# Mutating a minibinder against an AraC/XylS-type protein

Target, an HTH araC/xylS-type domain-containing protein from Nautiliaceae: MIEFKNKLTYIENKNQNTEFKPHFHQTYSFALITNGECEVMFNSKKITYKKNDFRIINPYEVHYVTKGIWEYKSIVLDTDTVNEITYEIANKKNLIFENKINSKELNGYFIKMYNNQEESIYFFFEKLLIYSRQTIHLPEKKLQSSLEYINSRFTDKIILEDLAALENLSKYHFLRLFKNQTGLTPHQYIIIKRLNYAIELMKKEKNLSIVATLAGFSDQSHFIKEFKKVFGFTPKH

Starting binder, 74 residues: DWLDFLEQFADAIEALEEQNRGAGQAQFLFDTLADAVASDDDYPVGSPEYDRMRRILERGFKALQRIQERERRR

Here is the predicted structure of the unmutated complex.
């Protein structure tokens, strides 16, 4: 049985983008737009959602809301839960779903799933799989090699020259492309990855010095400084 | 301990509410909190820890809503 700990209905307004930082999460976010309209920036691409559009944010997709007044119902699921379901249905894991889907049938299964009709989970994902692809070697996908490298090695020291070489670019051109495509510098992207991992580690590890080292920060002070820079408060323990 | 840490996110959102600013930062903090809660499988439904975790999420959500409502009126 899948437990939906964070089924949420939101109301949001259009004037939020001046303080927004592009960000990403380790989870899938599934949302049905129930009223109004919103605009979300994915990397460098803007997508507008209206009532009855279905919005998906995949793990590690840099995004932020640029404007809109809308209502939506949302379910957030970790990758292990999604992978378990998609593997059972189709022997597939680590899927990327389309960011915008307009499908009356999909929306219907989502609403049933949102209202705790457990069997609708499998019908929802069965339908959703039509709008999926594997993550491996997409044509014309920029930064794939460097993002994969960061995502697998972010707790280690990462040298900018190595990232640029993976894309066959100079450091300067790589920095500009990376910022243009993701909304973040490579350093900022790595820091966010490390901070998200540090938060995960804090579930079971009380010692912030150990958390900092395991997450790839030089020491506890470095971790606390970067955490405060990103989240605006100092983590207490 | 872990729940105390999660509560700091809700506290931070409420602090932004008092500062009359930061709707975008508030959304980011709330999304981070929601992500952490979604990834937590340690507390069964009905346990005191699960109930506290849901109350923390609700606190953060309501503070976010009040910030967003205020921004809409401006």
């Amino acid at each position: 049985m899948i437990e939906f700990k964070n089924k949420l209905t939101y109301i949001e307004n259009k004037n939020q983008n001046t303080e927004f930082k592009p960000h990403f999460h380790q989870t899938y976010s599934f949302a049905l737009i129930t009223n109004g309209e919103c605009e979300v920036m994915f990397n460098s691409k803007k997508i507008t959602y209206k009532k009855n559009d279905f919005r998906i944010i995949n793990p590690y997709e840099v995004h932020y809301v640029t404007k809109g007044i809308w209502e939506y119902k949302s379910i957030v699921l970790d990758t292990d839960t999604v992978n378990e379901i998609t593997y059972e249905i189709a022997n597939k894991k680590n899927l990327i779903f389309e960011n915008k889907i307009n499908s009356k049938e999909l929306n219907g299964y989502f609403i049933k799933m949102y209202n705790n009709q457990e069997e609708s989970i499998y019908f929802f994902f069965e339908k959703l799989l039509i709008y999926s692809r594997q993550t491996i070697h997409l044509p014309e996908k920029k930064l794939q090699s460097s993002l994969e490298y960061i995502n697998s090695r972010f707790t280690d020291k990462i040298i900018l020259e190595d990232l640029a070489a993976l894309e066959n670019l100079s450091k300067y051109h790589f920095l500009r492309l990376f910022k243009n495509q993701t909304g973040l510098t490579p350093h900022q992207y790595i820091i966010i990855k490390r901070l998200n991992y540090a938060i995960e580690l804090m579930k079971k590890e009380k010692n912030l010095s150990i958390v900092a080292t395991l997450a790839g920060f030089s020491d506890q002070s470095h971790f606390i400084k970067e955490f405060k820079k990103v989240f605006g408060f100092t983590p207490k323990h | 301990d872990w729940l105390d840490f999660l509560e700091q996110f809700a506290d931070a959102i409420e602090a932004l509410e008092e500062q009359n600013r930061g709707a975008g930062q508030a959304q980011f903090l709330f999304d981070t909190l929601a992500d952490a809660v979604a990834s937590d499988d340690d507390y069964p439904v009905g346990s005191p820890e699960y109930d506290r975790m849901r109350r923390i999420l609700e606190r953060g959500f309501k503070a976010l809503q009040r910030i967003q409502e205020r921004e809409r009126r401006r």

Binder helix 1 lies on a hydrophobic patch formed by the target's Ile199, Met202, Phe227, Phe231 and Phe233. Helix 2 runs from target Phe231 past the more polar His23, His25 and Thr27 to Val76. All structures and binding changes here are computed, not measured.

Each mutant is made from the best design so far, the incumbent. Mutations are always in the binder and come in groups, so individual effects are inferences.

## Trp2 to Tyr, Gln8 to Tyr

This mutant is predicted to be a far worse binder, and cannot be placed reliably. Trp2 rests on target Ile199, Met202 and Lys203, while Gln8 hydrogen-bonds to the target's Lys236 backbone. Tyrosine may be too small for the first job and poorly shaped for the second.

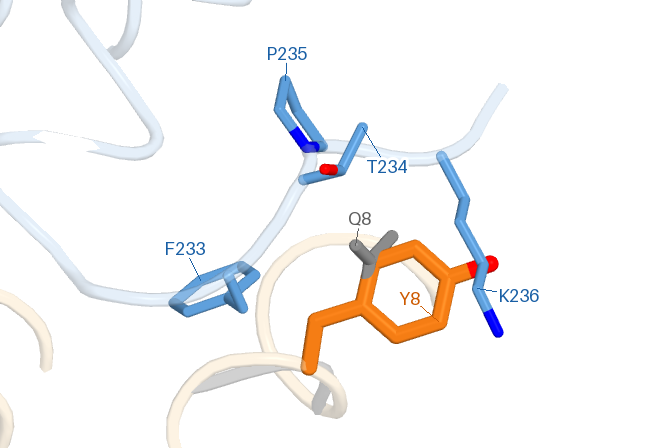
Gln8 to Tyr overlaid on the earlier pose near target Phe233 and Lys236, with the old side chain gray, the new orange and the target blue. Dashes in these pictures mark polar contacts in a single prediction; only those that persist from model to model count as bonds in the text.

## Gly24 to Asn, Gln25 to Ile

The predicted outcome is a loss of binding. Gln25 hydrogen-bonds to the backbone of target Val230 and Phe231, which an isoleucine side chain cannot do. Ile25 finds no lasting contact, Asn24 only grazes the target, and the binder sits differently.

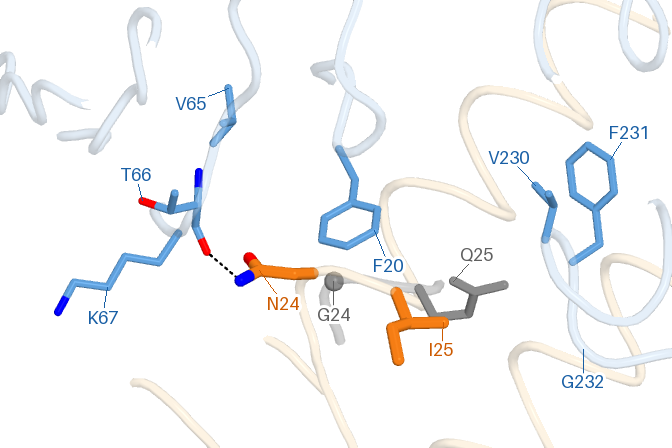
Gly24 to Asn and Gln25 to Ile, with target Phe20, Val230 and Phe231.

## Asp1 to Pro, Asp31 to Glu

This mutant is predicted to bind much less strongly, and no dependable pose emerges. Asp1 only brushes target Lys206 and His237, and Asp31 target His23 and His25, so the contacts don't explain the drop.

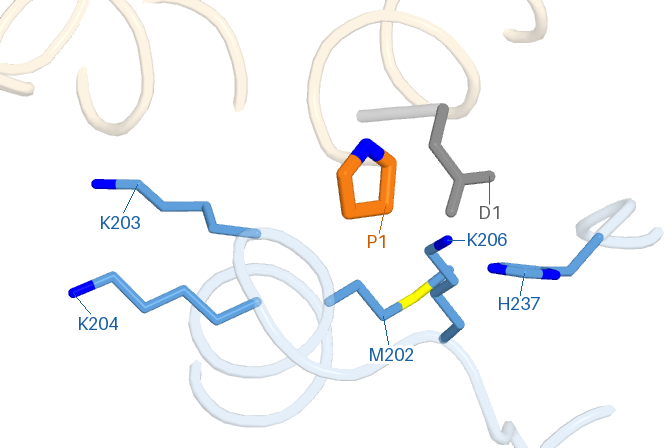
Asp1 to Pro overlaid on the earlier pose, near target Lys206 and His237.

## Gln8 to Phe, Phe28 to Ala

These mutations are expected to lower affinity sharply, leaving the pose uncertain. Alanine cannot fill the space Phe28 occupies against target His23, Val230 and Phe231, and phenylalanine cannot supply Gln8's hydrogen bond. Either could be costly.

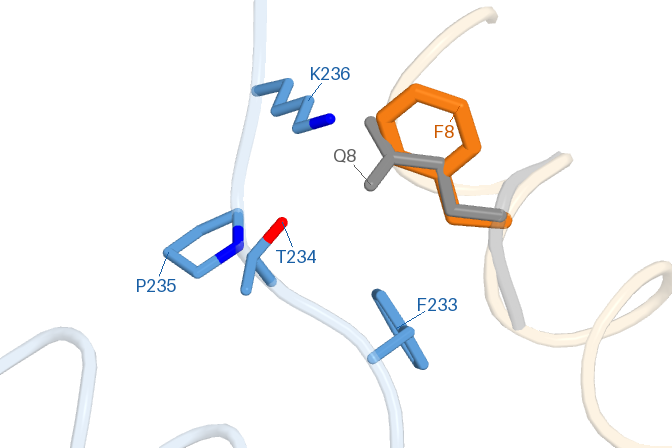
Gln8 to Phe, beside target Phe233 and Lys236.

## Phe5 to Tyr, Phe9 to Tyr

Here's what two added hydroxyls do: they cut predicted affinity drastically, with no trustworthy pose. Phe5 sits on target Ile199, Met202 and Phe227, and Phe9 on target Phe231 and Phe233. Such greasy surroundings probably offer a hydroxyl little in exchange for the water it sheds.

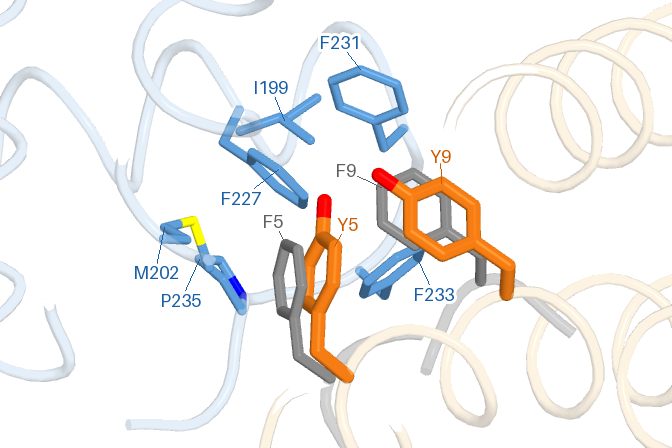
Phe5 to Tyr and Phe9 to Tyr, among target Ile199, Phe227, Phe231 and Phe233.

## Asp40 to Tyr, Phe61 to Arg

This mutant is modelled as a better binder, and becomes the incumbent. Tyr40 lies against target Lys203, as Asp40 did, and Arg61 in helix 3 just reaches target Thr9. The clearer changes are indirect: binder Gln25 gains a hydrogen bond to target Lys21, and binder Gln27 one to target Tyr10.

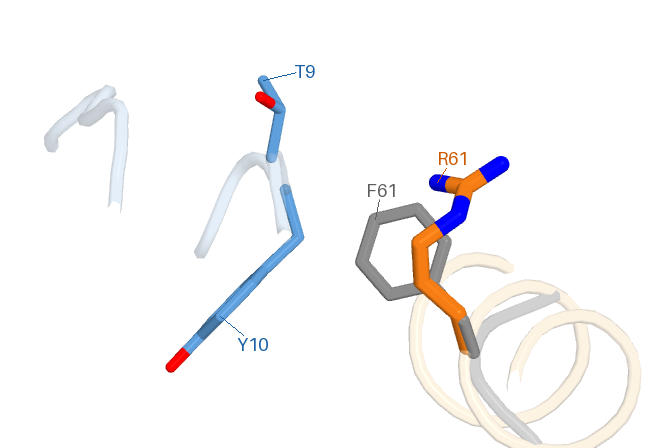
Phe61 to Arg, near target Thr9 and Tyr10.

## Gln27 to Ile, Leu29 to Val, Gln68 to Phe

The computed outcome is a loss of binding. Ile27 gives up the hydrogen bond to target Tyr10 and meets target Phe20 instead. Val29 stays on target Phe231, while position 68 moves from target Glu12 to Asn13 and Asn15. The pose shifts and binder Gln25 loses target Lys21, so lost polar contacts may contribute.

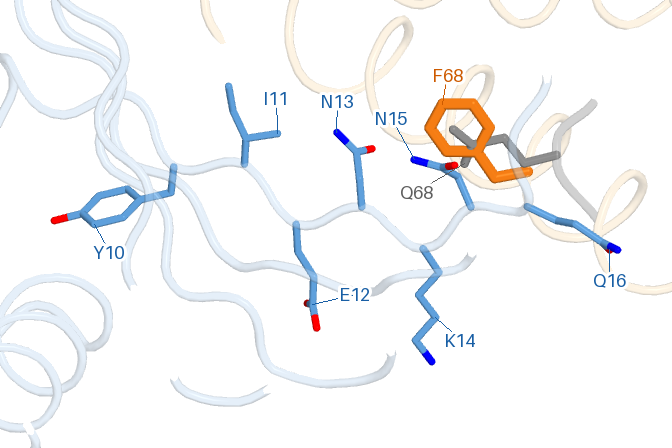
Gln68 to Phe, beside target Glu12, Asn13 and Asn15.

## Phe5 to Ile, Asp31 to Thr

This mutant is predicted to bind less strongly. Ile5 keeps target Met202 but loses Ile199 and Phe227, suggesting that the patch needs the ring's reach as well as its hydrophobicity. Thr31 loses even Asp31's light contact with the target histidines.

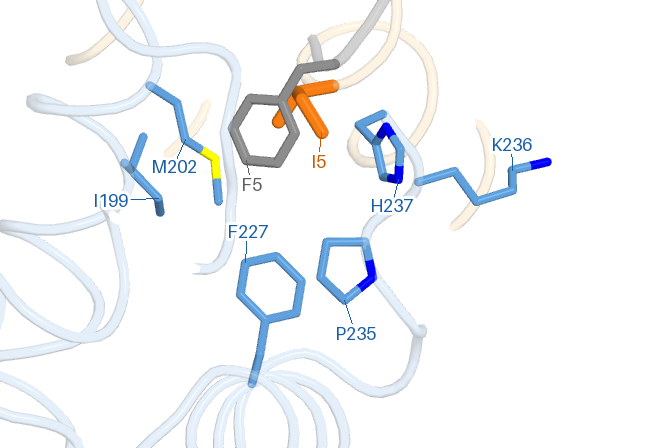
Phe5 to Ile, with target Ile199, Met202 and Phe227.

## Ala38 to Val, Asp41 to Ser

These mutations are expected to raise affinity, and both carry forward. Ala38 touched only target Val76, whereas valine also reaches target Lys5, Thr27, Leu77 and Asp78, apparently filling spare room. Ser41, in the loop after helix 2, makes a backbone hydrogen bond to target Lys5. Binder Tyr40 leaves target Lys203 to lie on Glu200 and hydrogen-bond with Gln26.

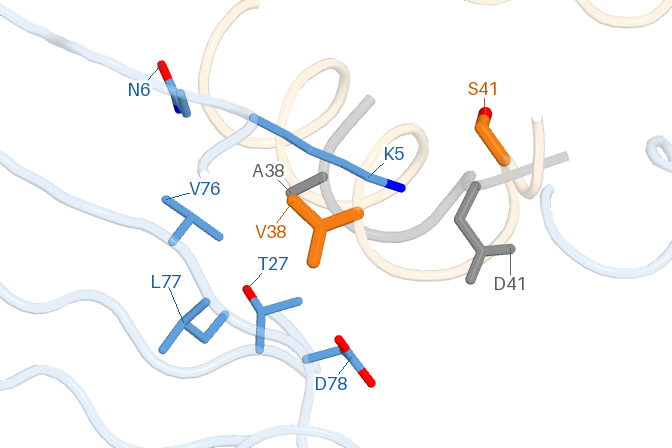
Ala38 to Val and Asp41 to Ser, with target Lys5, Thr27 and Val76.

## Asp35 to Thr, Arg72 to Ile

Here's what this pair does: it leaves predicted affinity about the same, so the incumbent stays. Thr35 still touches target Thr27 but lacks Asp35's hydrogen bonds to it, and Ile72 loosens the contact with target Ile11. The contacts don't show why these losses are tolerated.

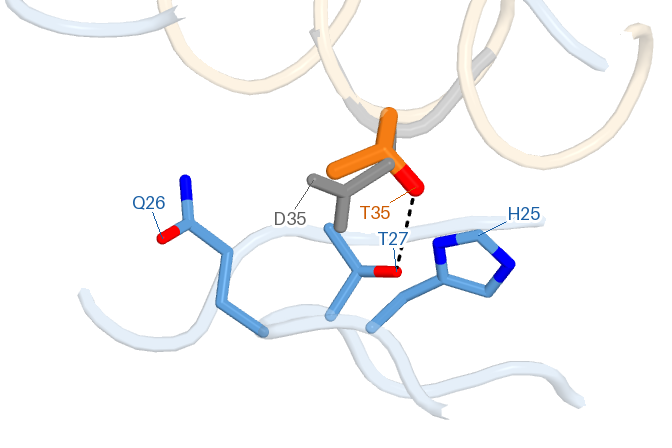
Asp35 to Thr, beside target His25 and Thr27.

## Phe9 to Arg, Asp35 to Ala

This mutant is predicted to be a far worse binder, with no reliable placement. Arg9 brings a charge to the position that faces target Phe231 and Phe233. Since Asp35's hydrogen bonds to target Thr27 appeared dispensable, Arg9 is the stronger suspect, though Ala35 may contribute.

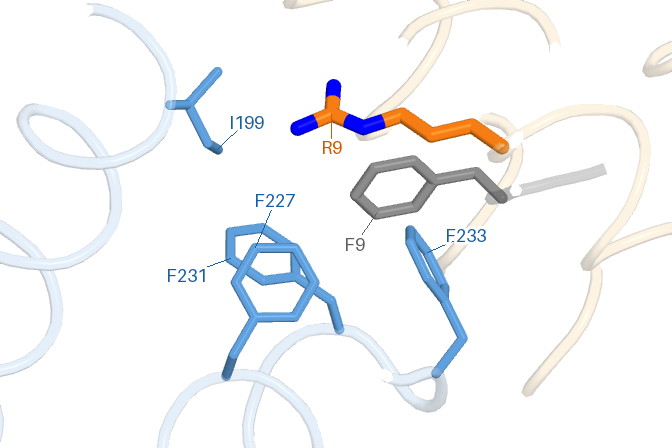
Phe9 to Arg, with target Phe227, Phe231 and Phe233.

## Ala12 to Pro, Leu29 to Asn

The modelled outcome is a large loss of binding. Pro12 still touches target Phe233, but proline can distort a helix. Asn29 trades leucine's packing on target Phe231 for a hydrogen bond to its backbone, probably poor compensation for uncovering an aromatic ring.

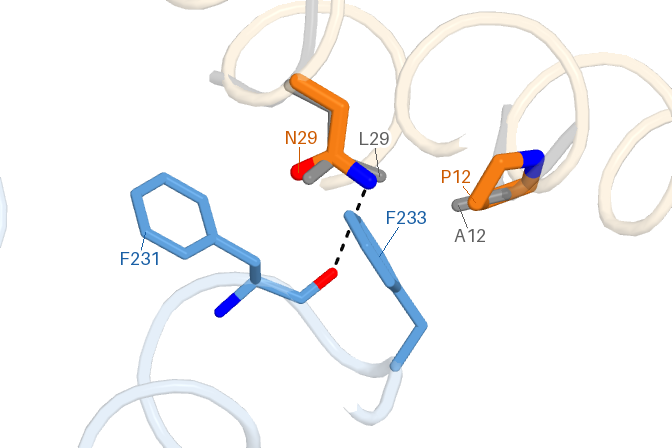
Ala12 to Pro and Leu29 to Asn, against target Phe231 and Phe233.

## Tyr40 to Phe, Val45 to Ile

This mutant is computed to bind about as strongly, and is not kept. Phe40 still lies on target Gln26 and Glu200 without the hydrogen bond, while Ile45 settles against target Glu3. The hydroxyl at 40 looks optional, unless the added packing offsets its loss.

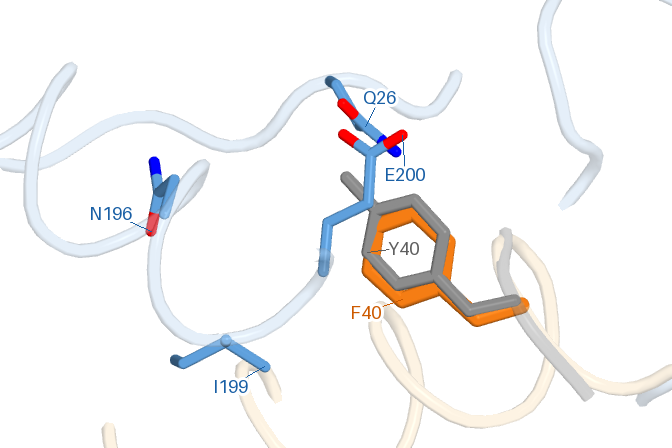
Tyr40 to Phe, with target Gln26 and Glu200.

## Gln27 to Trp, Leu64 to Phe

These mutations are expected to lower affinity greatly, and the pose becomes uncertain. Gln27 hydrogen-bonds to target Tyr10, and Leu64 skims the same residue. Two bulky rings may simply crowd it.

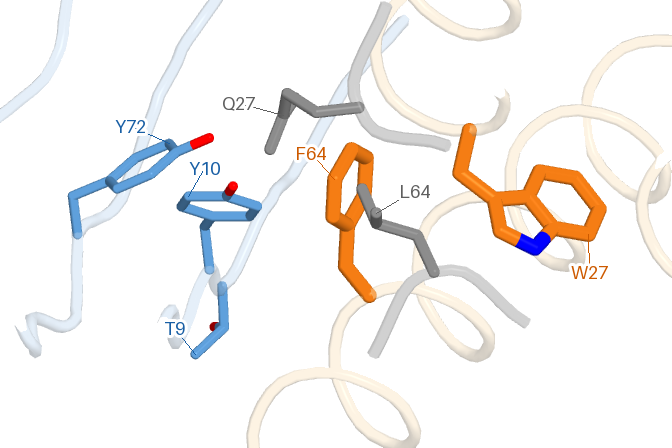
Gln27 to Trp and Leu64 to Phe overlaid on the earlier pose, near target Tyr10 and Tyr72.

## Asp31 to Glu, Ala34 to Arg, Ser41 to Ala

Here's what this trio does: it raises predicted affinity, giving a new incumbent. Asp31 by now hydrogen-bonds to target His23, and the longer glutamate bonds to His25 as well. Arg34 reaches target Val76, while Ala41 drops the bond to target Lys5. Binder Phe9 also gains target Ile199 and Phe227, though binder Gln27 loses its bond to target Tyr10.

Glu31 also appeared in the earlier mutant with Pro1, so that drop may reflect the proline or the different background.

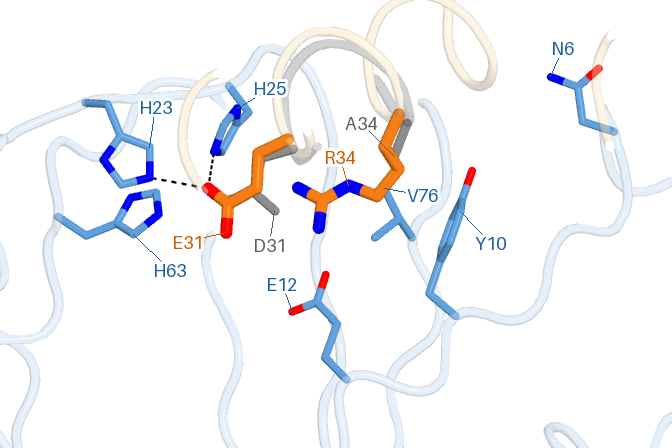
Asp31 to Glu and Ala34 to Arg, with target His23, His25 and Val76.

## Phe9 to Tyr, Glu71 to Ser

This mutant is modelled as a worse binder. Tyr9 keeps target Phe227, Phe231 and Phe233 but loses Ile199, again suggesting that a hydroxyl fits this patch poorly. Position 71 hardly touches the target either way.

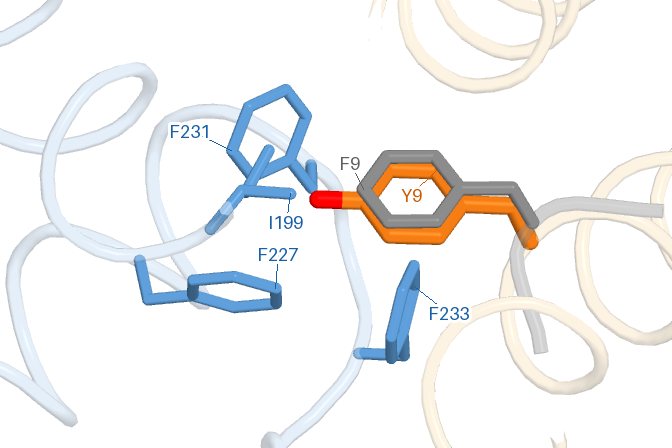
Phe9 to Tyr, among target Ile199, Phe227, Phe231 and Phe233.

## The resulting design

The best design overall comes from the Glu31, Arg34 and Ala41 mutant: DWLDFLEQFADAIEALEEQNRGAGQAQFLFETLRDAVVSYADYPVGSPEYDRMRRILERGRKALQRIQERERRR

It also carries Val38, Tyr40 and Arg61. It is predicted to bind far better than the start, with a confidently modelled interface.

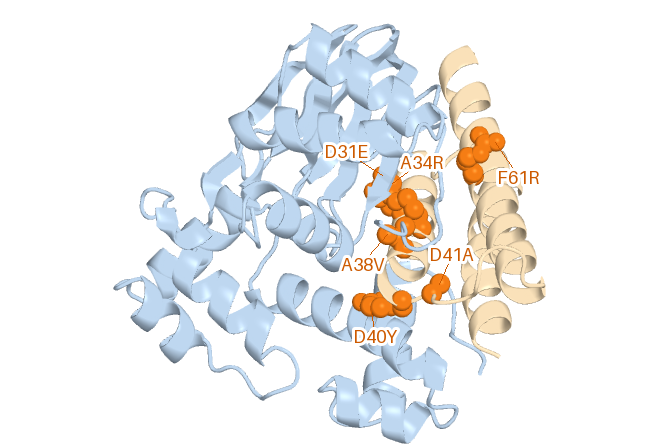
The final complex, with the target pale blue, the binder pale orange and side chains that differ from the start as orange spheres.

## What this target wants

The predictions favor large nonpolar side chains over the target patch running from Ile199 to Phe233: binder Trp2, Phe5, Phe9, Phe28 and Leu29, with Ala12 alongside. Mutants that shrink the large residues or make them more polar all fare worse, though none isolates a single mutation.

Around that patch, the predictions favor hydrogen-bonding side chains: binder Gln8 and Gln25 for the target backbone, and Glu31 for target His23 and His25. Binder Asp35 bonds to target His25 and Thr27, but threonine appears tolerable there. Toward the end of helix 2, the preferred designs put Arg34 and Val38 on target Val76, and an aromatic ring at 40 against target Glu200.

On this evidence, avoid hydroxyls at binder positions 5 and 9, charge at 9, proline in helix 1, and hydrophobic replacements for the glutamines at 8, 25 and 27.